The target was a putative quinol monooxygenase from Marinomonas, possibly a single domain of it.

Target sequence: MFAAKEVFKERDIEIGSGSDGTASAGLPSQFDKGYFITAELRITDPNRVEETKARFKELCAITREEAGCTLFELHEFEEEPTKLMLWERFDSEEAFHFHHNAPYTIALKDKGLTEIVSIHQSDMV

Starting nanobody, numbered sequentially along the chain: EVQLVESGGGLVQAGGSLRLSCVASGITSGLDYMAWYRQPPGNERDWVATILGGTTYYADSVKGRFTVSRDNAKNTLYLQMNSLEPEDTATYYCWDSDREIWGQGTLVTVSS

Every structure and outcome here was computed, and none was confirmed by experiment.

## Variant 1

The calculation favored p.Tyr33Trp/p.Arg99Lys over the starting design. In CDR1, Tyr33 had rested against target Glu58 and Tyr104. Tryptophan kept the Tyr104 contact, reached Ala107 and hydrogen-bonded to Glu58, as suits a broad ring carrying an NH donor. Neither arginine nor lysine at CDR3 position 99 held a lasting contact. Trp33 was the likelier contributor, though it was not isolated, and both mutations entered the new incumbent.

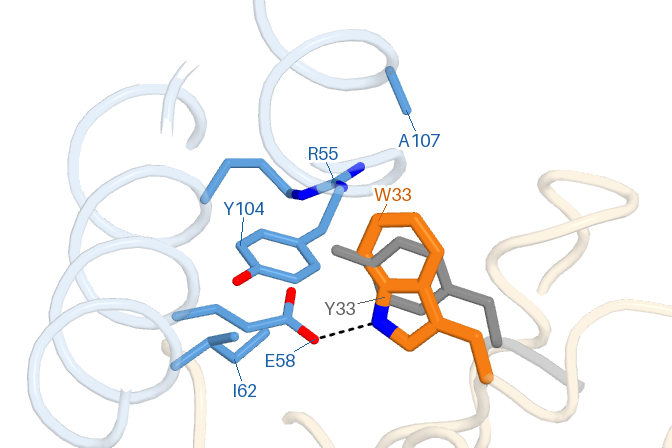
The p.Tyr33Trp site, with the old side chain gray, the new one orange, and target residues including Glu58, Tyr104 and Ala107 blue. Only one of the repeated predictions is pictured each time, with dashes for its possible hydrogen bonds; some don't hold up in repeat predictions, and the text doesn't count them.

## Variant 2

The pair p.Thr50Asn/p.Glu100Ala was strongly disfavored. Thr50 in CDR2 had hydrogen-bonded to target Glu58, while Glu100 in CDR3 had formed a salt bridge with target Lys111. Alanine cannot make that bridge, and asparagine places its polar groups differently from threonine. The variant could not be positioned reliably, so neither mutation could be singled out.

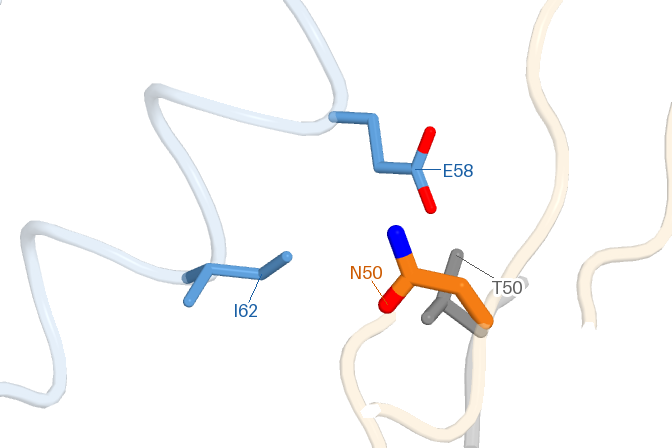
The p.Thr50Asn site near target Glu58 and Ile62, with the variant overlaid on the earlier pose.

## Variant 3

With p.Trp33Leu/p.Tyr57Ser, the design was heavily disfavored. The binder adopted a different pose, in which Leu33 touched target Glu58 but lacked the hydrogen bond and the contacts with Tyr104 and Ala107. Tyr57 in CDR2 had covered target Ala61, Ile62 and Glu65, whereas serine met Pro103. Removing both aromatic rings probably left too little surface to hold the original orientation.

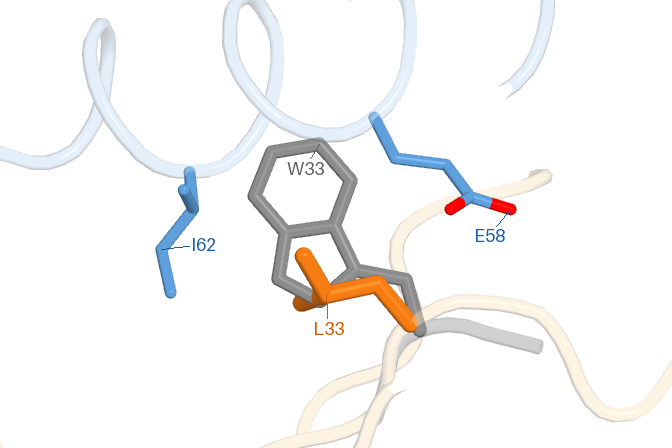
The p.Trp33Leu site beside target Glu58 and Ile62, with the old binder overlaid on the new pose.

## Variant 4

The single mutation p.Tyr57Phe was favored and joined the incumbent. Phenylalanine retained target Ala61, Ile62 and Glu65 and added Phe8. The pose shifted, also bringing binder Thr55 against Phe8 and framework Tyr37 against target Arg55. Without the hydroxyl, the ring plausibly settled more easily into the largely nonpolar patch between the target's helix and its Phe8 loop.

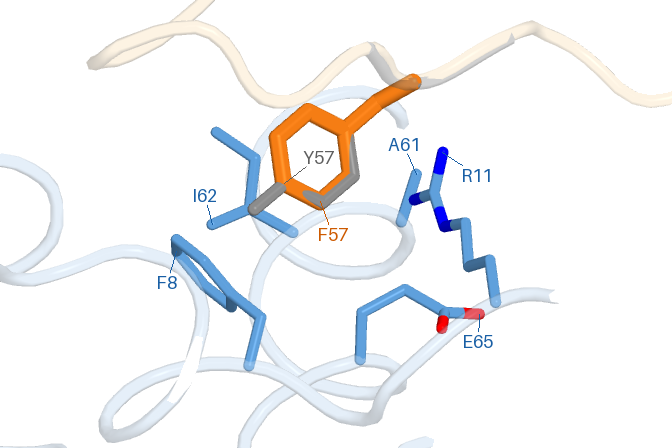
The p.Tyr57Phe site among target Phe8, Ala61, Ile62 and Glu65, with the old binder overlaid on the new pose.

## Variant 5

The calculation strongly disfavored p.Ala35Arg/p.Glu100Trp and gave no dependable placement for the binder. Ala35 in CDR1 had only grazed target Glu58, while the incumbent's Glu100 formed salt bridges with target Arg55 and Lys111. The variant added bulk at both sites and removed those bridges, and this comparison could not separate the effects.

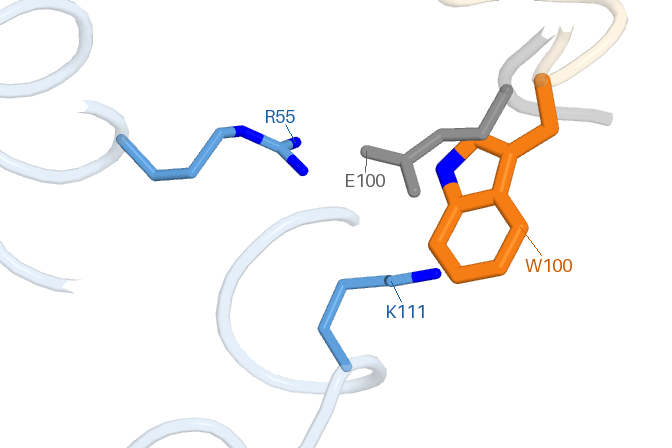
The p.Glu100Trp site by target Arg55 and Lys111, with the variant superposed on the earlier pose.

## Variant 6

Combining p.Trp33Tyr/p.Thr55Asn gave a heavily disfavored design with an uncertain binding mode. The reversion removed the indole that had engaged target Glu58, Tyr104 and Ala107, and asparagine replaced the CDR2 threonine lying against target Phe8. Tyrosine had been workable at position 33 in the starting design, so the more polar residue 55 or the combination may have mattered.

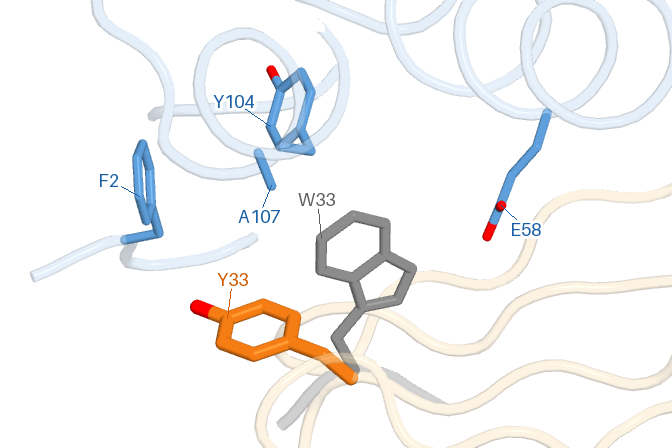
The p.Trp33Tyr site near target Glu58, Tyr104 and Ala107, with the variant superposed on the earlier pose.

## Variant 7

Variant 7, p.Ala35Arg/p.Phe57Tyr, was disfavored by a wide margin. It put a long side chain where alanine had skimmed target Glu58 and restored the hydroxyl on the ring facing target Phe8 and Ile62. No credible pose emerged. Since Tyr57 had supported a pose before, suspicion fell mainly on Arg35.

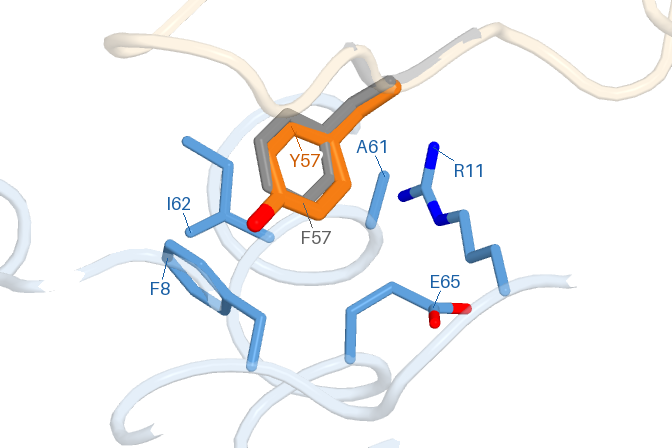
The p.Phe57Tyr site near target Phe8, Ala61, Ile62 and Glu65, with the variant placed on the earlier pose.

## Variant 8

For p.Phe57Tyr/p.Glu100Leu, the calculation returned a strongly disfavored result. In a shifted pose, Tyr57 kept only target Ile62, and Leu100 lay against target Glu51 and Arg55 with no charge to form salt bridges. Binder Trp33 moved from Glu58 toward Arg55, and Tyr37 lost its Arg55 contact and its hydrogen bond to Glu58. Binder Trp95 gained Ala54 and a hydrogen bond to Glu58, which apparently did not compensate.

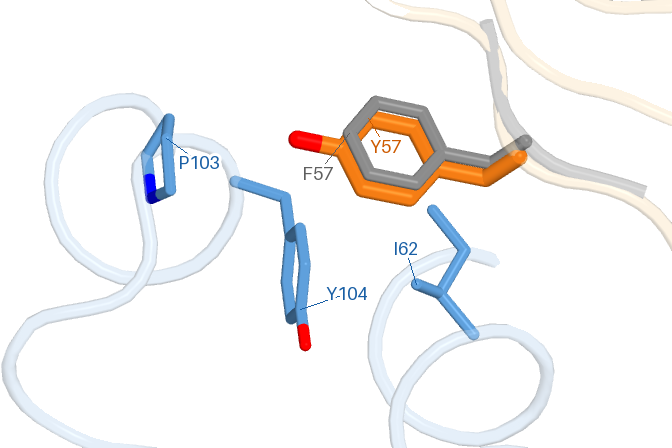
The p.Phe57Tyr site with target Ile62, Pro103 and Tyr104, the old binder being overlaid on the new pose.

## Variant 9

On its own, p.Ala35Arg was strongly disfavored. The slight contact with target Glu58 gave way to a complex that could not be modelled with confidence. Arginine might seem a natural partner for that glutamate, but binder Trp33, Tyr37 and Thr50 already surrounded it, probably leaving no room. This mutation could have been enough to account for variants 5 and 7.

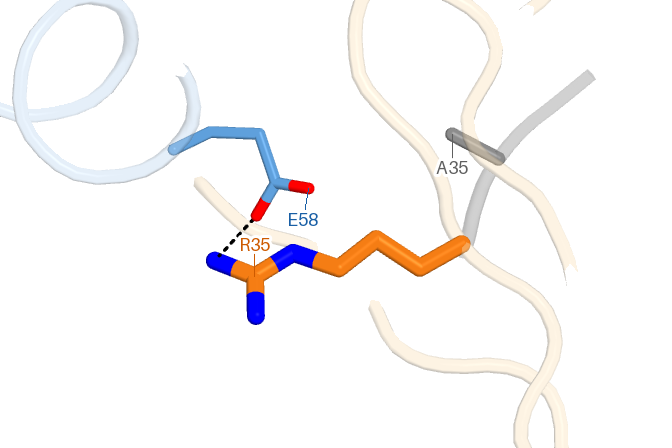
The p.Ala35Arg site next to target Glu58.

## Variant 10

The CDR2 mutations p.Thr56Asp/p.Phe57Leu were sharply disfavored, and the binder's position became uncertain. Thr56 had made no persistent contact, whereas Phe57 had spanned target Phe8, Ala61, Ile62 and Glu65. Leucine is hydrophobic but lacks a flat aromatic face, which may have mattered here. The added negative charge could also have contributed.

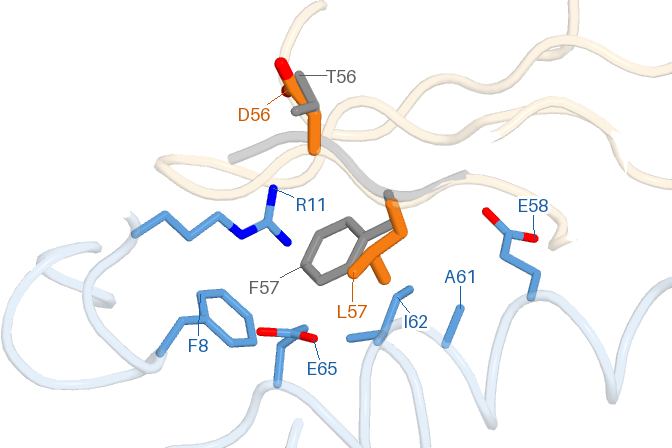
The p.Thr56Asp/p.Phe57Leu sites near target Phe8, Ala61, Ile62 and Glu65, with the variant placed on the earlier pose.

## Variant 11

The calculation heavily disfavored p.Leu52Ile/p.Glu100Ala, finding no trustworthy arrangement. Leu52 in CDR2 had nestled among target Phe8, Ile62 and Tyr104, a fit that isoleucine's branch near the backbone might disturb. Alanine also removed the salt bridges to target Arg55 and Lys111. Because Ala100 had appeared in variant 2 as well, the result said little about isoleucine itself.

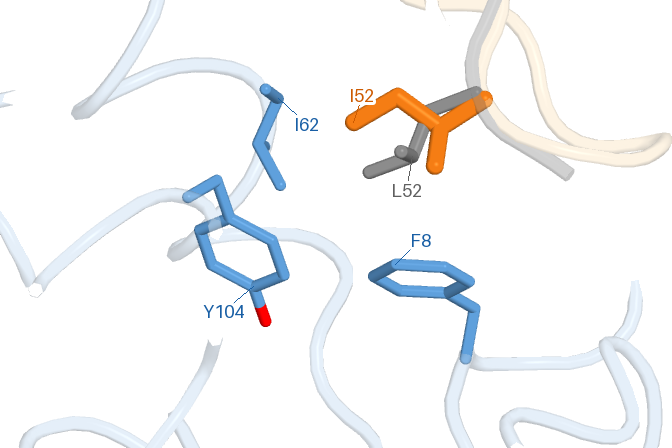
The p.Leu52Ile site among target Phe8, Ile62 and Tyr104, with the variant overlaid on the earlier pose.

## Variant 12

Taken alone, p.Glu100Trp was strongly disfavored and left the pose unresolved. It removed the acid that had paired with target Arg55 and Lys111. In this background, with the bulky binder Trp95 also near Arg55, another indole apparently could not make up for the lost charge pairing.

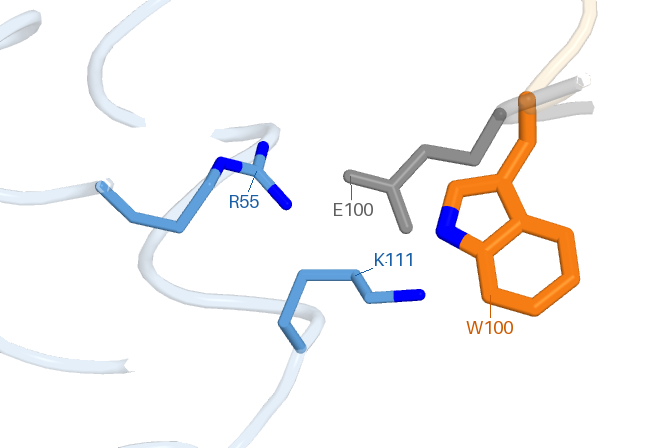
The p.Glu100Trp site facing target Arg55 and Lys111, with the variant overlaid on the earlier pose.

## Variant 13

Introducing p.Thr50Ile/p.Leu52Met left the design heavily disfavored, without a reliable model of the complex. Isoleucine lacks the hydroxyl through which Thr50 had bonded to target Glu58, and methionine is longer and more flexible than the leucine that had fitted against target Phe8, Ile62 and Tyr104. Either change could have been responsible.

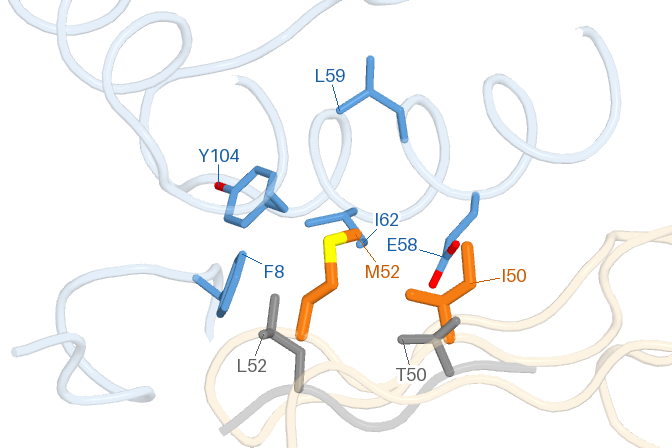
The p.Thr50Ile/p.Leu52Met sites near target Phe8, Glu58, Ile62 and Tyr104, with the variant superposed on the earlier pose.

## Variant 14

The pair p.Thr56Asp/p.Phe57Val was disfavored by the calculation. Asp56, like threonine, found no regular partner. Valine still touched target Ala61, Ile62 and Glu65, but the pose shifted and both it and binder Thr55 were out of contact with target Phe8, suggesting that the ring's reach mattered. The contacts did not explain why this pair suffered less than the leucine version.

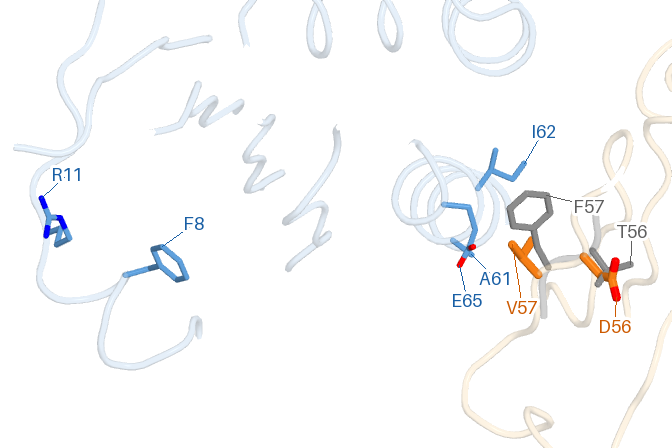
The p.Thr56Asp/p.Phe57Val sites with target Phe8, Ala61, Ile62 and Glu65.

## Variant 15

In CDR3, p.Trp95Asp/p.Glu100Trp was favored, and both mutations passed into the incumbent. Trp95 had only brushed target Arg55 and Glu58, whereas aspartate formed a salt bridge with Arg55, despite lying close to the like-charged Glu58. Trp100 gave up the glutamate's bridges and spread across target Arg55, Leu108, Lys111 and Leu113.

Elsewhere in the binder, Ser97 gained a hydrogen bond to Glu58, Asp98 a backbone hydrogen bond to Lys111, and Trp102 a contact with Arg55. Trp33 sat less closely against Glu58 but kept its hydrogen bond. Since Trp100 alone had been strongly disfavored, its value depended on Asp95, which plausibly took over the charge pairing and freed space. Asp95 was never tested alone.

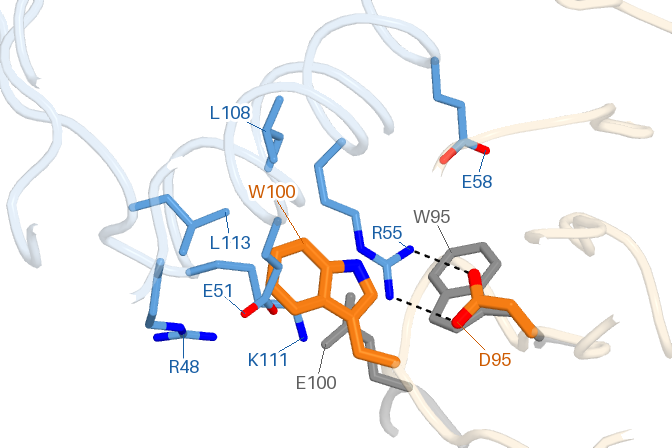
The p.Trp95Asp/p.Glu100Trp sites with target Arg55, Glu58, Leu108, Lys111 and Leu113.

## Variant 16

The CDR2 mutation p.Gly53Pro was disfavored by a large margin. Glycine had lightly touched target Lys5, and proline made an equally marginal contact with Ala4, so the contacts offered little explanation. Proline's rigid backbone may have distorted the loop carrying binder Leu52, Thr55 and Phe57.

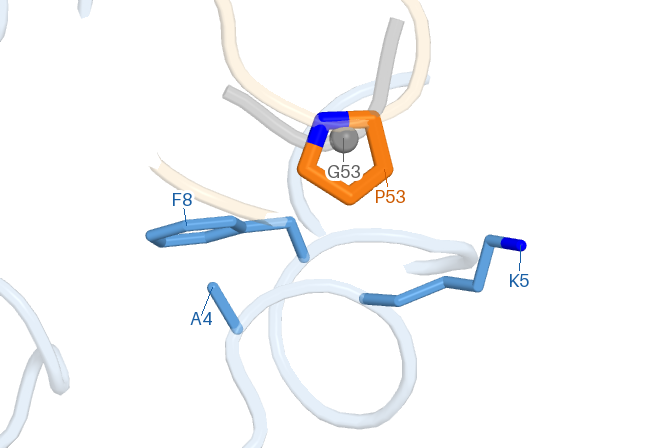
The p.Gly53Pro site near target Ala4, Lys5 and Phe8, with the old binder overlaid on the new pose.

## Variant 17

The calculation disfavored p.Trp33Asn. Tryptophan had bonded to target Glu58 and covered Tyr104 and Ala107, while asparagine held no stable contact. Binder Phe57 also lost target Ala61, and Ser97 lost its bond to Glu58. A hydrogen-bond donor seemed insufficient without the reach and surface of the indole.

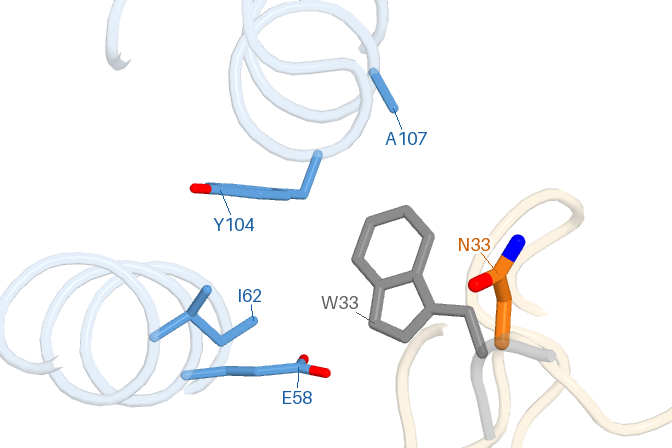
The p.Trp33Asn site with target Glu58, Ile62, Tyr104 and Ala107.

## Variant 18

With p.Leu52Phe/p.Ser97Thr, the design was disfavored. Phe52 kept target Tyr104 and met Pro103, but gave up leucine's contacts with Phe8 and Ile62, and binder Phe57 lost target Ala61. Thr97 only skimmed target Arg55 and Glu58, without serine's hydrogen bond. Both replacements may have been too bulky, though neither was isolated.

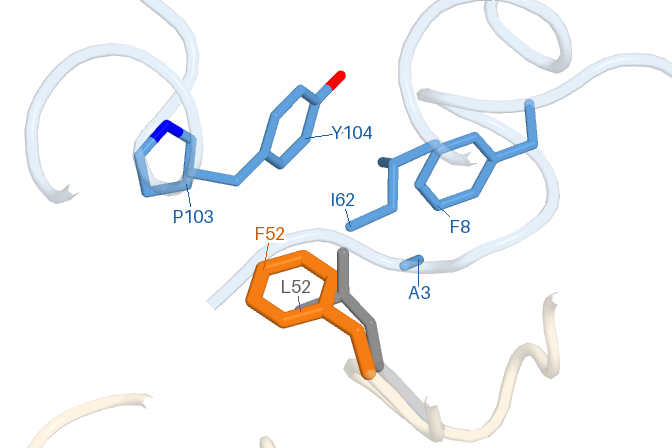
The p.Leu52Phe site among target Phe8, Ile62, Pro103 and Tyr104.

## Variant 19

The pair p.Asp32Tyr/p.Gly53Tyr was strongly disfavored. Asp32 in CDR1 and Gly53 had made only glancing contacts with target Phe2 and Lys5, respectively. In a different pose, Tyr32 just reached target Tyr104 and Tyr53 found no consistent partner. The rings added little contact, and losing glycine's flexibility may have contributed, as with proline.

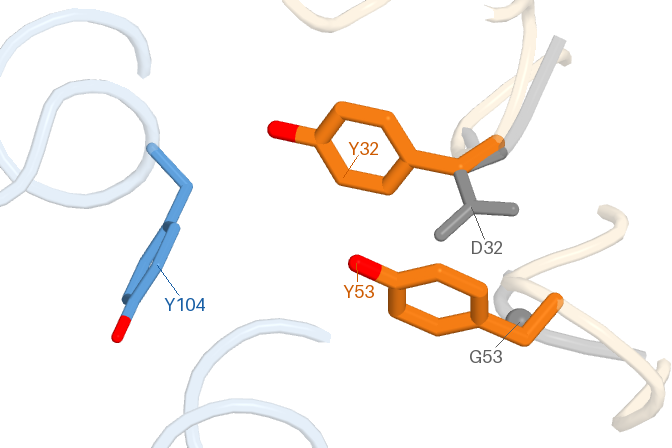
The p.Asp32Tyr/p.Gly53Tyr sites with target Tyr104, the old binder being overlaid on the new pose.

## The final design

The best design was variant 15, carrying p.Tyr33Trp/p.Tyr57Phe/p.Trp95Asp/p.Arg99Lys/p.Glu100Trp. The calculation strongly favored it over the start and modelled its interface with confidence.

Final sequence: EVQLVESGGGLVQAGGSLRLSCVASGITSGLDWMAWYRQPPGNERDWVATILGGTTFYADSVKGRFTVSRDNAKNTLYLQMNSLEPEDTATYYCDDSDKWIWGQGTLVTVSS

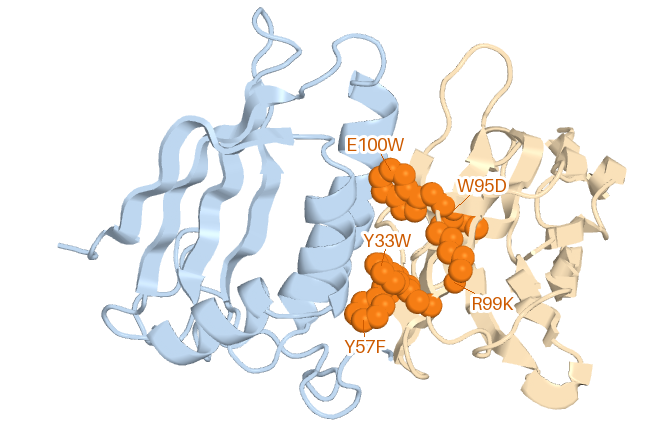
The whole final complex, with the target pale blue, the binder pale orange and the side chains that differ from the start as orange spheres.

## What the predictions favored

The predicted interface centered on target Glu58, which accepted hydrogen bonds from binder Trp33, Tyr37, Thr50 and Ser97. The predictions favored neutral donors there, with a broad indole at position 33 that also covered target Tyr104 and Ala107. Framework residues supported the same helix and were never varied: binder Tyr37 bonded to target Arg55, Asp46 paired with Lys57, Glu44 touched Glu50, and Trp47 lay across Lys57, Glu58 and Ala61.

The patch around target Phe8 and Ile62 was best served by phenylalanine at binder position 57, alongside Leu52 and Thr55, although the latter two were only changed in pairs. Target Arg55 appeared to need an acidic partner, supplied by either Glu100 or Asp95. With Asp95 present, tryptophan at position 100 could cover target Leu108, Lys111 and Leu113, and the predictions preferred that arrangement.

The clearest changes to avoid were arginine at binder position 35, proline at 53, asparagine at 33, and tryptophan at 100 while Trp95 remained. Smaller side chains at 57 and replacements of Thr50 were also disfavored, though only in combination with other mutations.